The surface our binder covers is a patch of helices, strands and loops, where exposed hydrophobic side chains lie among polar and charged ones. It belongs to a DUF3024 domain-containing protein from Actinomycetes, and the binder is a 125-residue nanobody. All the structures and binding outcomes here are computed, not measured.

The target sequence: MAAVSTPEIHVRRIASYCAGRVPNHLRDQVQVVHNVRGSAVTIIETRPPWDGSDGEWTRRPIAQLRYDRRRWRLWWPDRRNRWHAVDAPAAHSPDPLLEILDDPTRAPFW

The starting nanobody: EVQLQASGGGFVQPGGSLRLSCAASGYTIRLFDMGWFRQAPGKEREFVSAIRYDRGGDTYYADSVKGRFTISRDNSKNTVYLQMNSLRAEDTATYYCAPVTLVSGSWRASPNTYWGQGTQVTVSS

This is the structural model for those sequences.
Amino acid sequence: MAAVSTPEIHVRRIASYCAGRVPNHLRDQVQVVHNVRGSAVTIIETRPPWDGSDGEWTRRPIAQLRYDRRRWRLWWPDRRNRWHAVDAPAAHSPDPLLEILDDPTRAPFW
Amino acid sequence: EVQLQASGGGFVQPGGSLRLSCAASGYTIRLFDMGWFRQAPGKEREFVSAIRYDRGGDTYYADSVKGRFTISRDNSKNTVYLQMNSLRAEDTATYYCAPVTLVSGSWRASPNTYWGQGTQVTVSS
């Protein structure tokens, strides 16, 4: 039995956010997906190989939302993929944190 | 609905300058390499310039415009620009912007690109 589970409706909201990042006709250039592991949901950018070759798409973590005590918090990865908390209030739903990701002045995420 | 609005075209004499803008709505350009293309009447659309999404804004130019045109981007305004200096009669064309990708050494737009109306640049004395 899992000790902690993320609300399904919130995970679906994160998934919908990811799916909406890239228009369908541009999905051959980049895709945004999510990965659920325990109480964390990681948003991942995938791209074809940089050199234009055929091969496995690269995967780059963009952000991670962590669920604890009925609150979500946002984390960002440094260049060594070590996670750091974003200076932002915990939220009852993903939306306020996803808005931070959409802030064009916060370039480090994307 | 995804749209790219190119603007800033006009009539100019040879040697003149224009600045084109391409504002995106319906998605953020931050995720994409962006480019400019142009099409003169009776000719095929040709690549003009590209700017990458993440590598300090690395820029690329067709040989015919190198040194005269400068591409730039402002992700906070969701907009790409093309500064065109030292304009020549052969630069006369409708200019379009689109997301691009590098394929086998060539900059290409997606086959399903929504090109829009573009912006007309006319260089004539």

Numbering runs sequentially along each chain and follows no antibody scheme. Each round makes substitutions in the template, meaning the best design so far, and is compared with it.

## Round 1: p.Val103Arg

We begin in CDR3, where Val103 has no stable contact with the target. The predicted effect of p.Val103Arg on binding is strongly favorable, and this becomes our template.

The arginine only grazes target Pro48 and Gly52, while binder Ser110 moves its hydrogen bond from the target's His25 backbone to Gln29. Such light contacts do not readily explain so large a gain.

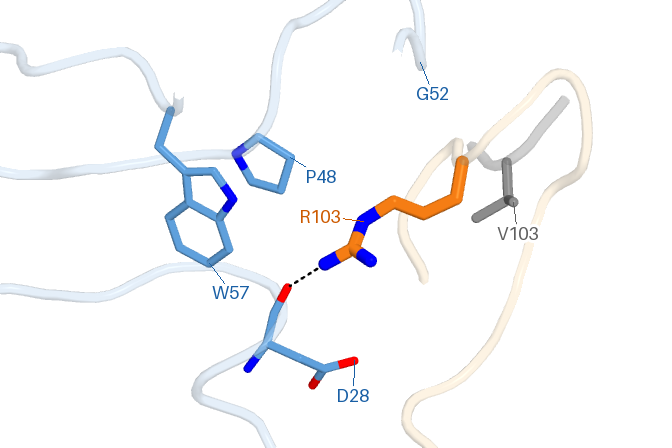
Binder p.Val103Arg, with the old side chain gray, the new one orange, and target Asp28, Pro48, Gly52 and Trp57 blue. In every panel, a dashed line is a polar contact in that particular model; a bond that most other predictions lack is treated as absent in the text.

## Round 2: p.Leu102Asn

Next door, Leu102 rests against target Asp51 and Gly52. As a result of p.Leu102Asn, predicted affinity is lost, so leucine stays.

Asparagine settles against target Trp50 instead, and hydrogen bonds to the target's Gln29, Trp50 and Gly52 disappear. Leucine may hold CDR3 in a position that supports those bonds.

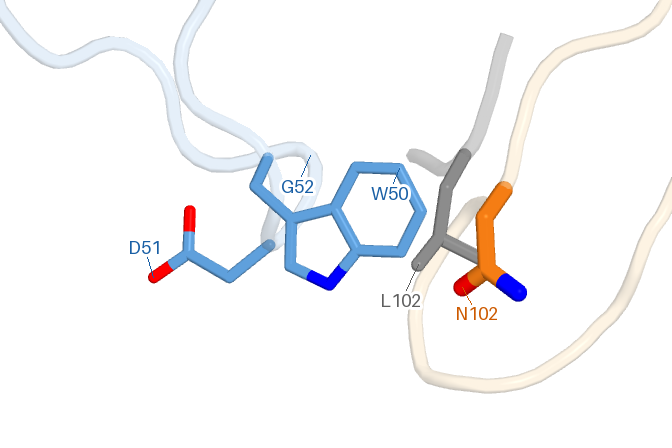
Binder p.Leu102Asn beside target Trp50, Asp51 and Gly52.

## Round 3: p.Phe32Tyr

In CDR1, p.Phe32Tyr adds a hydroxyl to a ring nestled among target Val22, Leu26 and Val30. Next to the template, this variant is predicted to bind worse, and we leave it behind.

The ring trades target Val22 for Gln29. Nearby contacts rearrange, with binder Tyr27 leaving target Pro23. A polar hydroxyl probably sits poorly in this hydrophobic cluster.

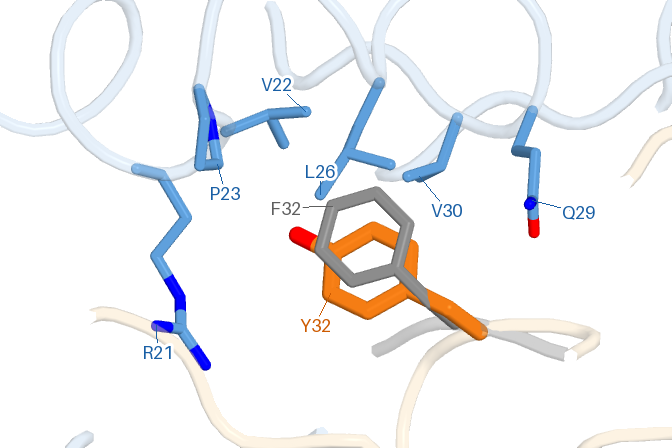
Binder p.Phe32Tyr among target Val22, Leu26, Gln29 and Val30.

## Round 4: p.Thr101Arg

Back in CDR3, Thr101 lies against target Gln29. Computed affinity after p.Thr101Arg stands above that of the template, and we carry the substitution forward.

Arginine keeps that contact, reaches target Pro48 and hydrogen-bonds to the backbone of target Asp28. Its length and polar tip seem to find partners beyond threonine's reach.

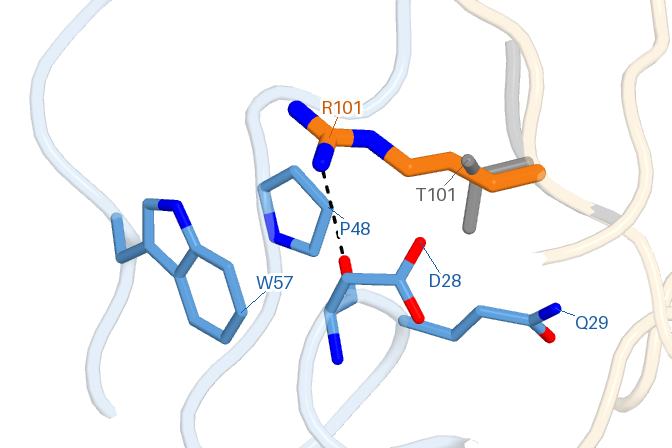
Binder p.Thr101Arg with target Asp28, Gln29, Pro48 and Trp57.

## Round 5: p.Arg30Tyr + p.Leu102Ile

Arg30 in CDR1 touches target Trp110 and sits near another positive charge, target Arg21; binder Leu102 meets target Asp51 and Gly52. Together, p.Arg30Tyr + p.Leu102Ile are predicted to reduce affinity sharply. Neither is kept.

Tyrosine removes the charge pairing and still meets Trp110. Isoleucine moves to target Trp50, and the same hydrogen bonds vanish as with asparagine. That resemblance casts suspicion on position 102, but cannot separate the substitutions.

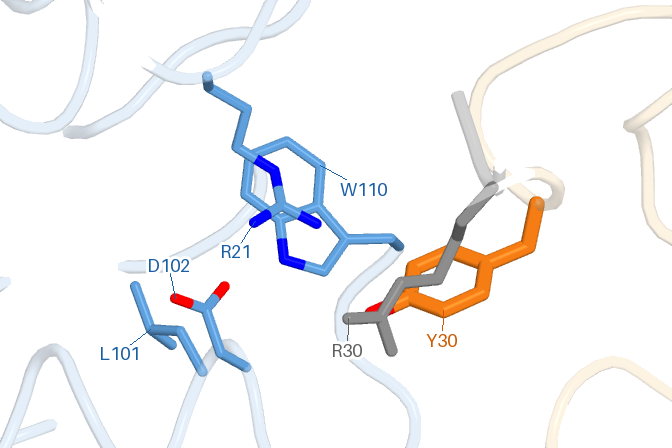
Binder p.Arg30Tyr with target Arg21, Leu101, Asp102 and Trp110.

## Round 6: p.Tyr53Phe + p.Arg103Met

Tyr53 in CDR2 hydrogen-bonds to target Arg47 and leans on both it and Trp50, while binder Arg103 skims target Gly52. In the model, p.Tyr53Phe + p.Arg103Met seems to hurt binding, so the template stands.

Phenylalanine retains only its packing against Arg47, methionine finds no lasting partner, and hydrogen bonds to target Gln29 and Trp50 are lost. Either substitution could be responsible.

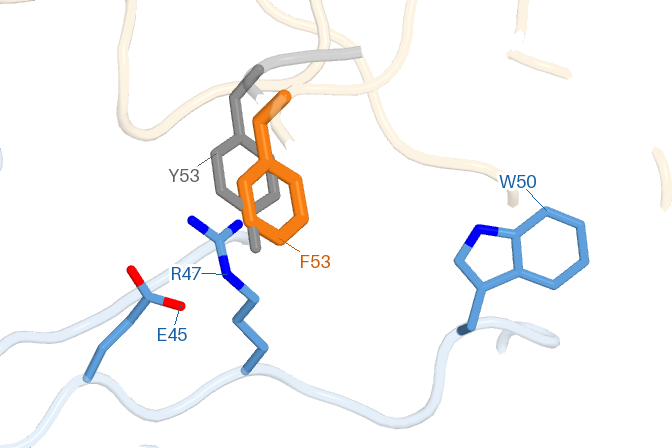
Binder p.Tyr53Phe near target Glu45, Arg47 and Trp50.

## Round 7: p.Leu31Val

Leu31 in CDR1 contacts target Arg21 and Trp110, and its backbone hydrogen-bonds to target Arg47. For p.Leu31Val, the computed verdict on binding is unfavorable, and leucine remains.

Valine preserves the backbone bond and the Trp110 contact but lets go of Arg21. The shorter side chain probably fills this space less completely.

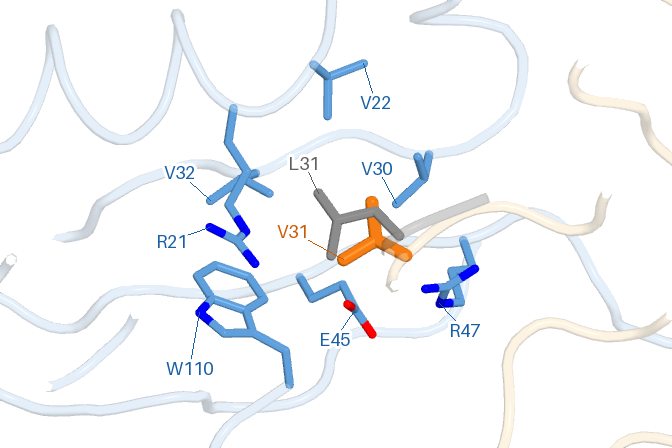
Binder p.Leu31Val with target residues including Arg21, Arg47 and Trp110.

## Round 8: p.Ser110Thr

Ser110 in CDR3 hydrogen-bonds to target Asp28 and Gln29. With p.Ser110Thr, a great deal of predicted affinity is lost, and we keep serine.

Threonine still has a hydroxyl, yet it merely rests against target Leu26 and Gln29. Binder Pro99 also loses its backbone bond to Gln29. The extra methyl group may prevent the close approach these hydrogen bonds need.

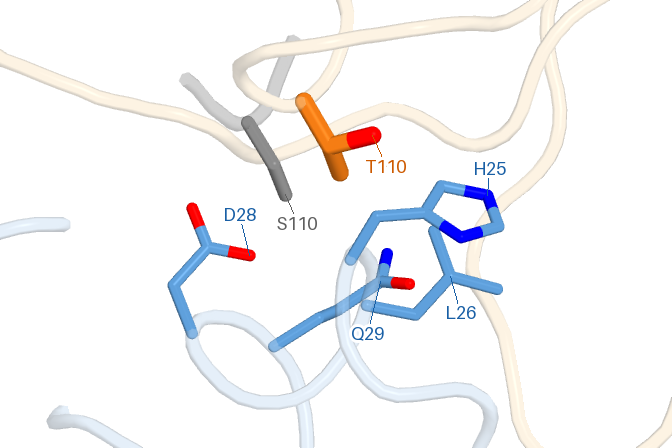
Binder p.Ser110Thr facing target His25, Leu26, Asp28 and Gln29.

## Round 9: p.Leu102Val

Now p.Leu102Val shortens the CDR3 side chain that meets target Asp51 and Gly52. Next to the template, the variant is expected to bind far worse, and it is set aside.

Valine only brushes target Trp50, Asp51 and Gly52. The nanobody shifts, losing hydrogen bonds to target Gln29 and Trp50. Hydrophobicity alone is apparently insufficient here, and length and branching may matter too.

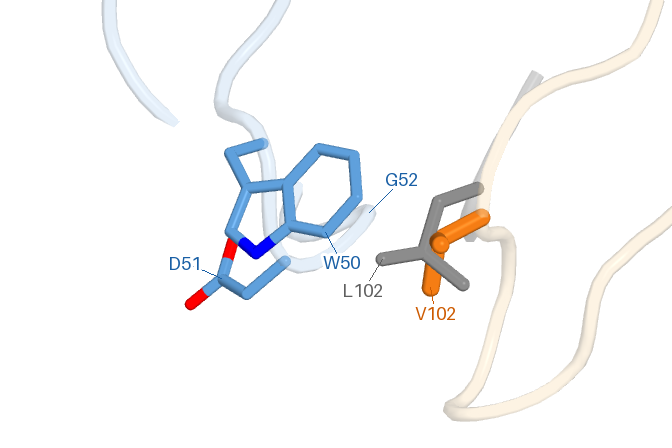
Binder p.Leu102Val beside target Trp50, Asp51 and Gly52.

## Round 10: p.Arg55Lys + p.Ser110Thr

Arg55 in CDR2 touches target Pro108, and binder Ser110 bonds to target Asp28 and Gln29. Modelled affinity after p.Arg55Lys + p.Ser110Thr stands far below that of the template, which we retain.

Lysine maintains the Pro108 contact, while threonine gives up serine's hydrogen bonds and lies against target Leu26. Since p.Ser110Thr is very costly alone, it probably accounts for this loss.

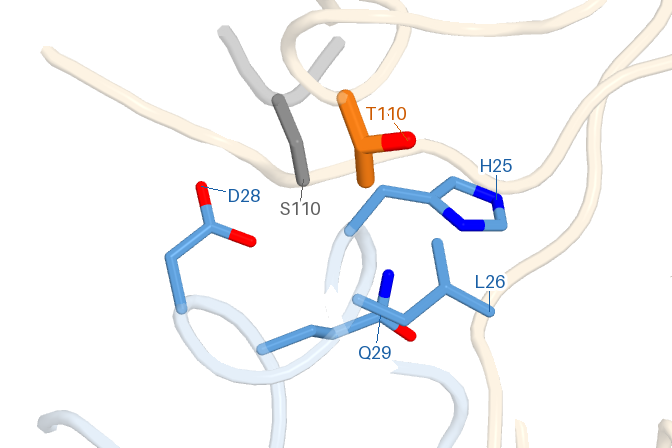
Binder p.Ser110Thr with target His25, Leu26, Asp28 and Gln29.

## Round 11: p.Tyr53Trp + p.Pro99Leu

Binder Tyr53 engages target Arg47 and Trp50. Pro99, early in CDR3, sits against target Leu26 and bonds through its backbone to target Gln29. The pair p.Tyr53Trp + p.Pro99Leu is predicted to reduce affinity greatly and is dropped.

The model cannot place this nanobody reliably, so we have no contacts to interpret, and this round alone cannot assign blame.

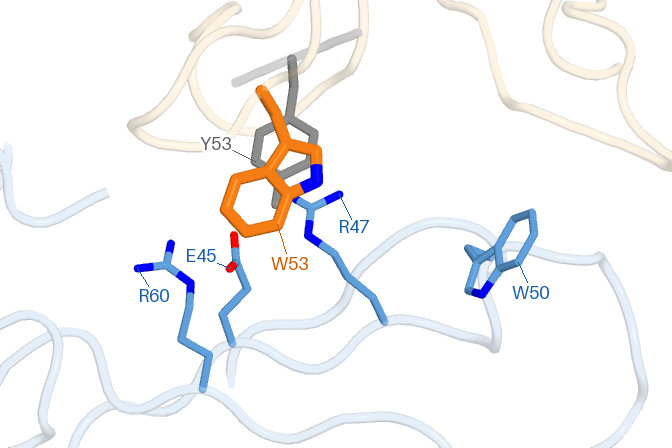
Binder p.Tyr53Trp with target Glu45, Arg47, Trp50 and Arg60.

## Round 12: p.Tyr53Trp

Here p.Tyr53Trp comes alone, enlarging the CDR2 ring beside target Arg47 and Trp50. It seems not to matter for predicted binding, and the template is unchanged.

Tryptophan stays against Arg47 but loses the hydrogen bond and the Trp50 contact. Those may be dispensable, or the larger ring may compensate. Suspicion for the previous round moves toward p.Pro99Leu.

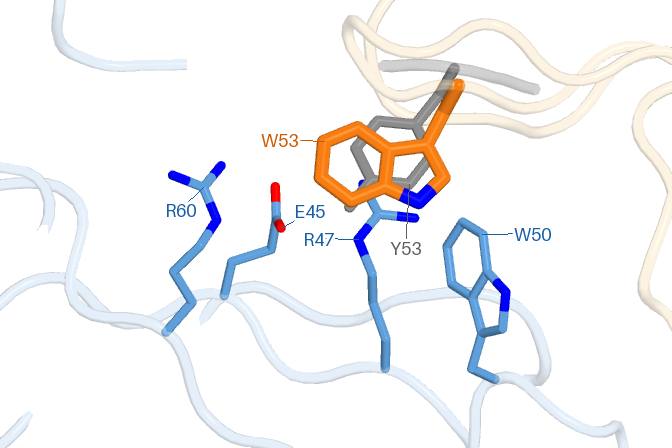
Binder p.Tyr53Trp near target Glu45, Arg47, Trp50 and Arg60.

## Round 13: p.Pro99Phe

With p.Pro99Phe, an aromatic residue replaces the CDR3 proline that engages target Leu26 and Gln29. The call on predicted binding is strongly unfavorable, so proline stays.

Phenylalanine still touches Leu26, but the backbone bond to Gln29 goes, as does the bond from binder Ser110 to target Asp28. Proline's compact, constrained ring may set the shape of the whole loop.

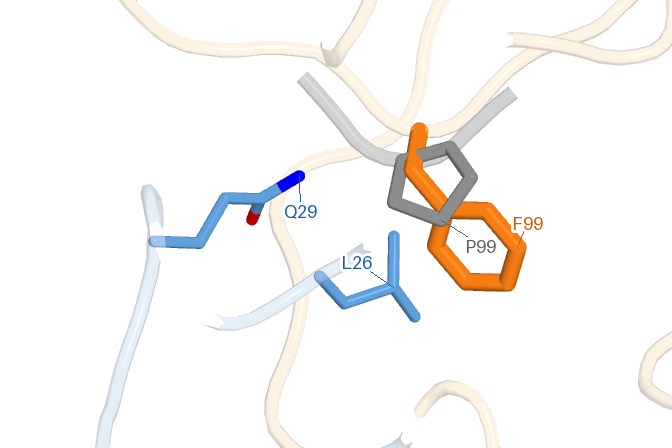
Binder p.Pro99Phe beside target Leu26 and Gln29.

## Round 14: p.Pro99Leu

What about an aliphatic side chain in the same spot, beside target Leu26 and Gln29? As a result of p.Pro99Leu, computed affinity falls steeply, and the variant is discarded.

No trustworthy arrangement of the complex emerges. This substitution is enough to account for round 11, and it fits the idea that the loop depends on proline's shape.

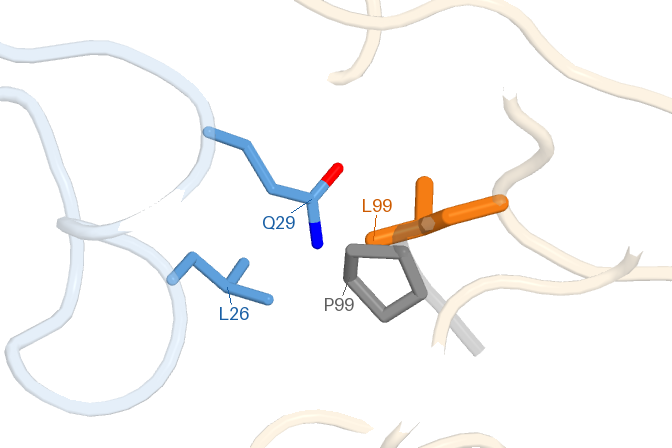
Binder p.Pro99Leu with target Leu26 and Gln29.

## Round 15: p.Tyr27Phe + p.Pro111Lys

Tyr27 in CDR1 lies across target Pro23 and Leu26, while Pro111 in CDR3 just reaches target His25 and Asp28. The p.Tyr27Phe + p.Pro111Lys variant is predicted to bind better than the template, and replaces it.

Phenylalanine keeps the same partners, and lysine only grazes His25. A less polar ring may suit that hydrophobic surface, or CDR3 may benefit from lysine's flexibility or charge. The contacts do not tell us which.

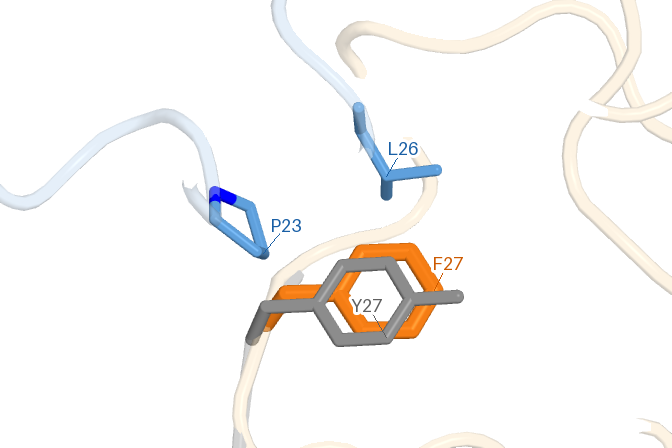
Binder p.Tyr27Phe beside target Pro23 and Leu26.

## Round 16: p.Thr28Ser

Thr28 in CDR1 makes glancing contact with target Arg21. Predicted affinity after p.Thr28Ser stands about level with that of the template, so threonine remains.

Serine has no consistent partner on the target. This peripheral position probably contributes little with either residue.

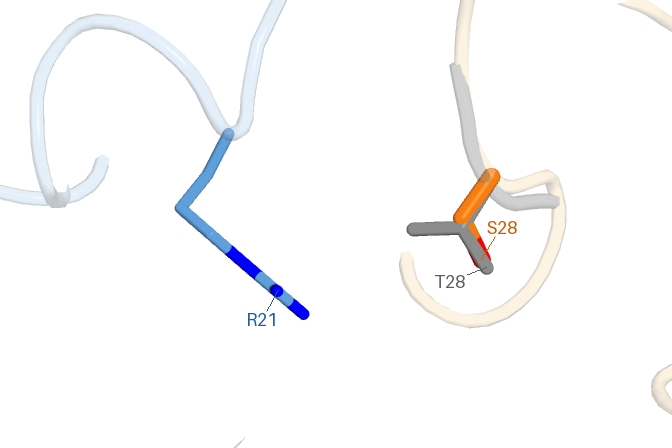
Binder p.Thr28Ser near target Arg21.

## Round 17: p.Leu102Val

On the current template, Leu102 still meets target Asp51 and Gly52. Here p.Leu102Val is predicted to reduce affinity, and it is not adopted.

Valine contacts target Trp50 and Asp51. Binder Tyr60 also reaches Trp50, but binder Arg52 loses its hydrogen bond there, and Tyr53 and Asp54 lose their packing. The penalty is milder than in round 9, yet leucine again seems to fit this target loop better.

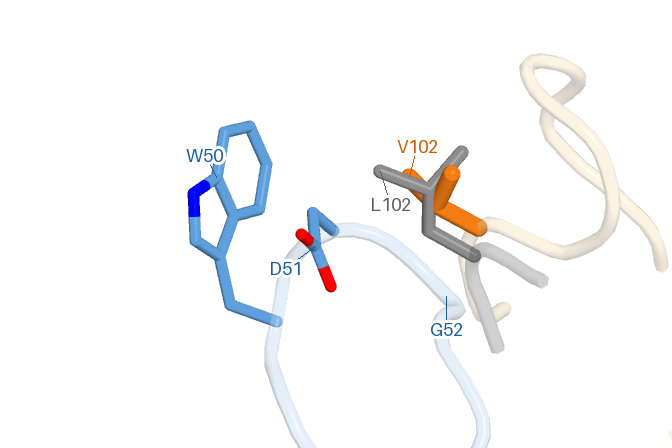
Binder p.Leu102Val with target Trp50, Asp51 and Gly52.

## Round 18: p.Phe32Leu

In CDR1, p.Phe32Leu removes the ring that contacts target Val22, Leu26, Gln29 and Val30. It seems to hurt modelled binding severely, and phenylalanine stays.

The nanobody's placement becomes too uncertain to read contacts from. Leucine may lack the broad, flat surface needed to span this cluster.

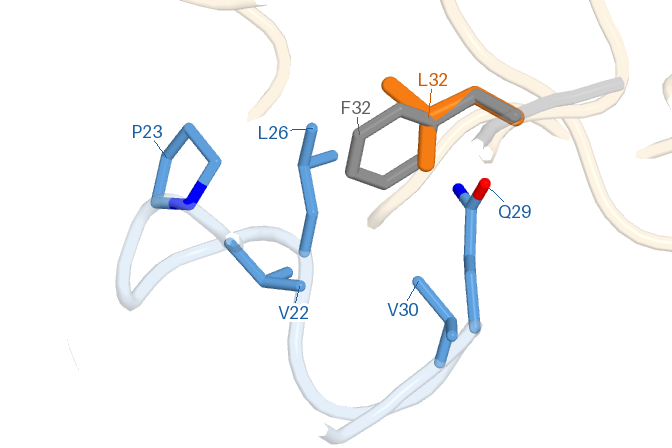
Binder p.Phe32Leu with target Val22, Pro23, Leu26, Gln29 and Val30.

## What the predictions favor

The best design overall carries p.Tyr27Phe + p.Thr101Arg + p.Val103Arg + p.Pro111Lys. Its interface is modelled with confidence, and it is predicted to bind far better than the starting nanobody.

Its sequence: EVQLQASGGGFVQPGGSLRLSCAASGFTIRLFDMGWFRQAPGKEREFVSAIRYDRGGDTYYADSVKGRFTISRDNSKNTVYLQMNSLRAEDTATYYCAPVRLRSGSWRASKNTYWGQGTQVTVSS

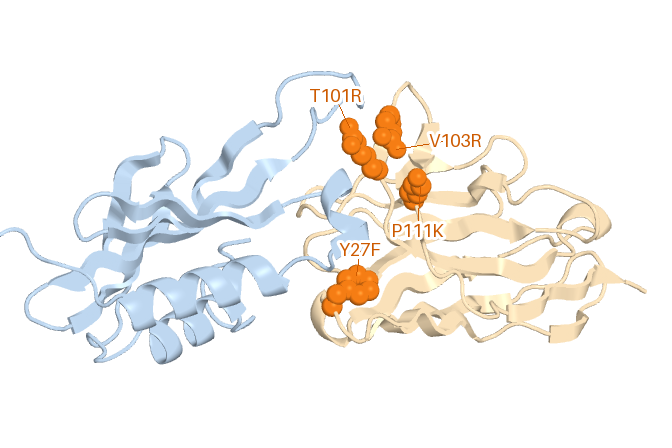
The whole final complex, with the target pale blue, the binder pale orange, and side chains that differ from the start as orange spheres.

So what does this target want? Over its hydrophobic patch of Val22, Pro23, Leu26 and Val30, the predictions favor phenylalanine at binder position 32, with an aromatic ring at 27. Beside them, binder Leu31 meets target Trp110 and bonds through its backbone to target Arg47. CDR2 covers target Arg47 and Trp50, and accepts tyrosine or tryptophan at position 53.

Around target Asp28 and Gln29, the predictions favor a CDR3 arranged for hydrogen bonding: proline at 99, a long arginine at 101 and a small serine at 110. Along the target loop from Pro48 to Gly52, they favor leucine at binder position 102 and arginine at 103, although that arginine's benefit remains unexplained. Binder Phe27 and Lys111 are supported only as a pair.

The predictions argue against adding a hydroxyl or removing the ring at binder position 32, shortening Leu31, shortening or reshaping Leu102, and adding bulk at 99 or 110. At these positions, even a conservative substitution can cost predicted affinity.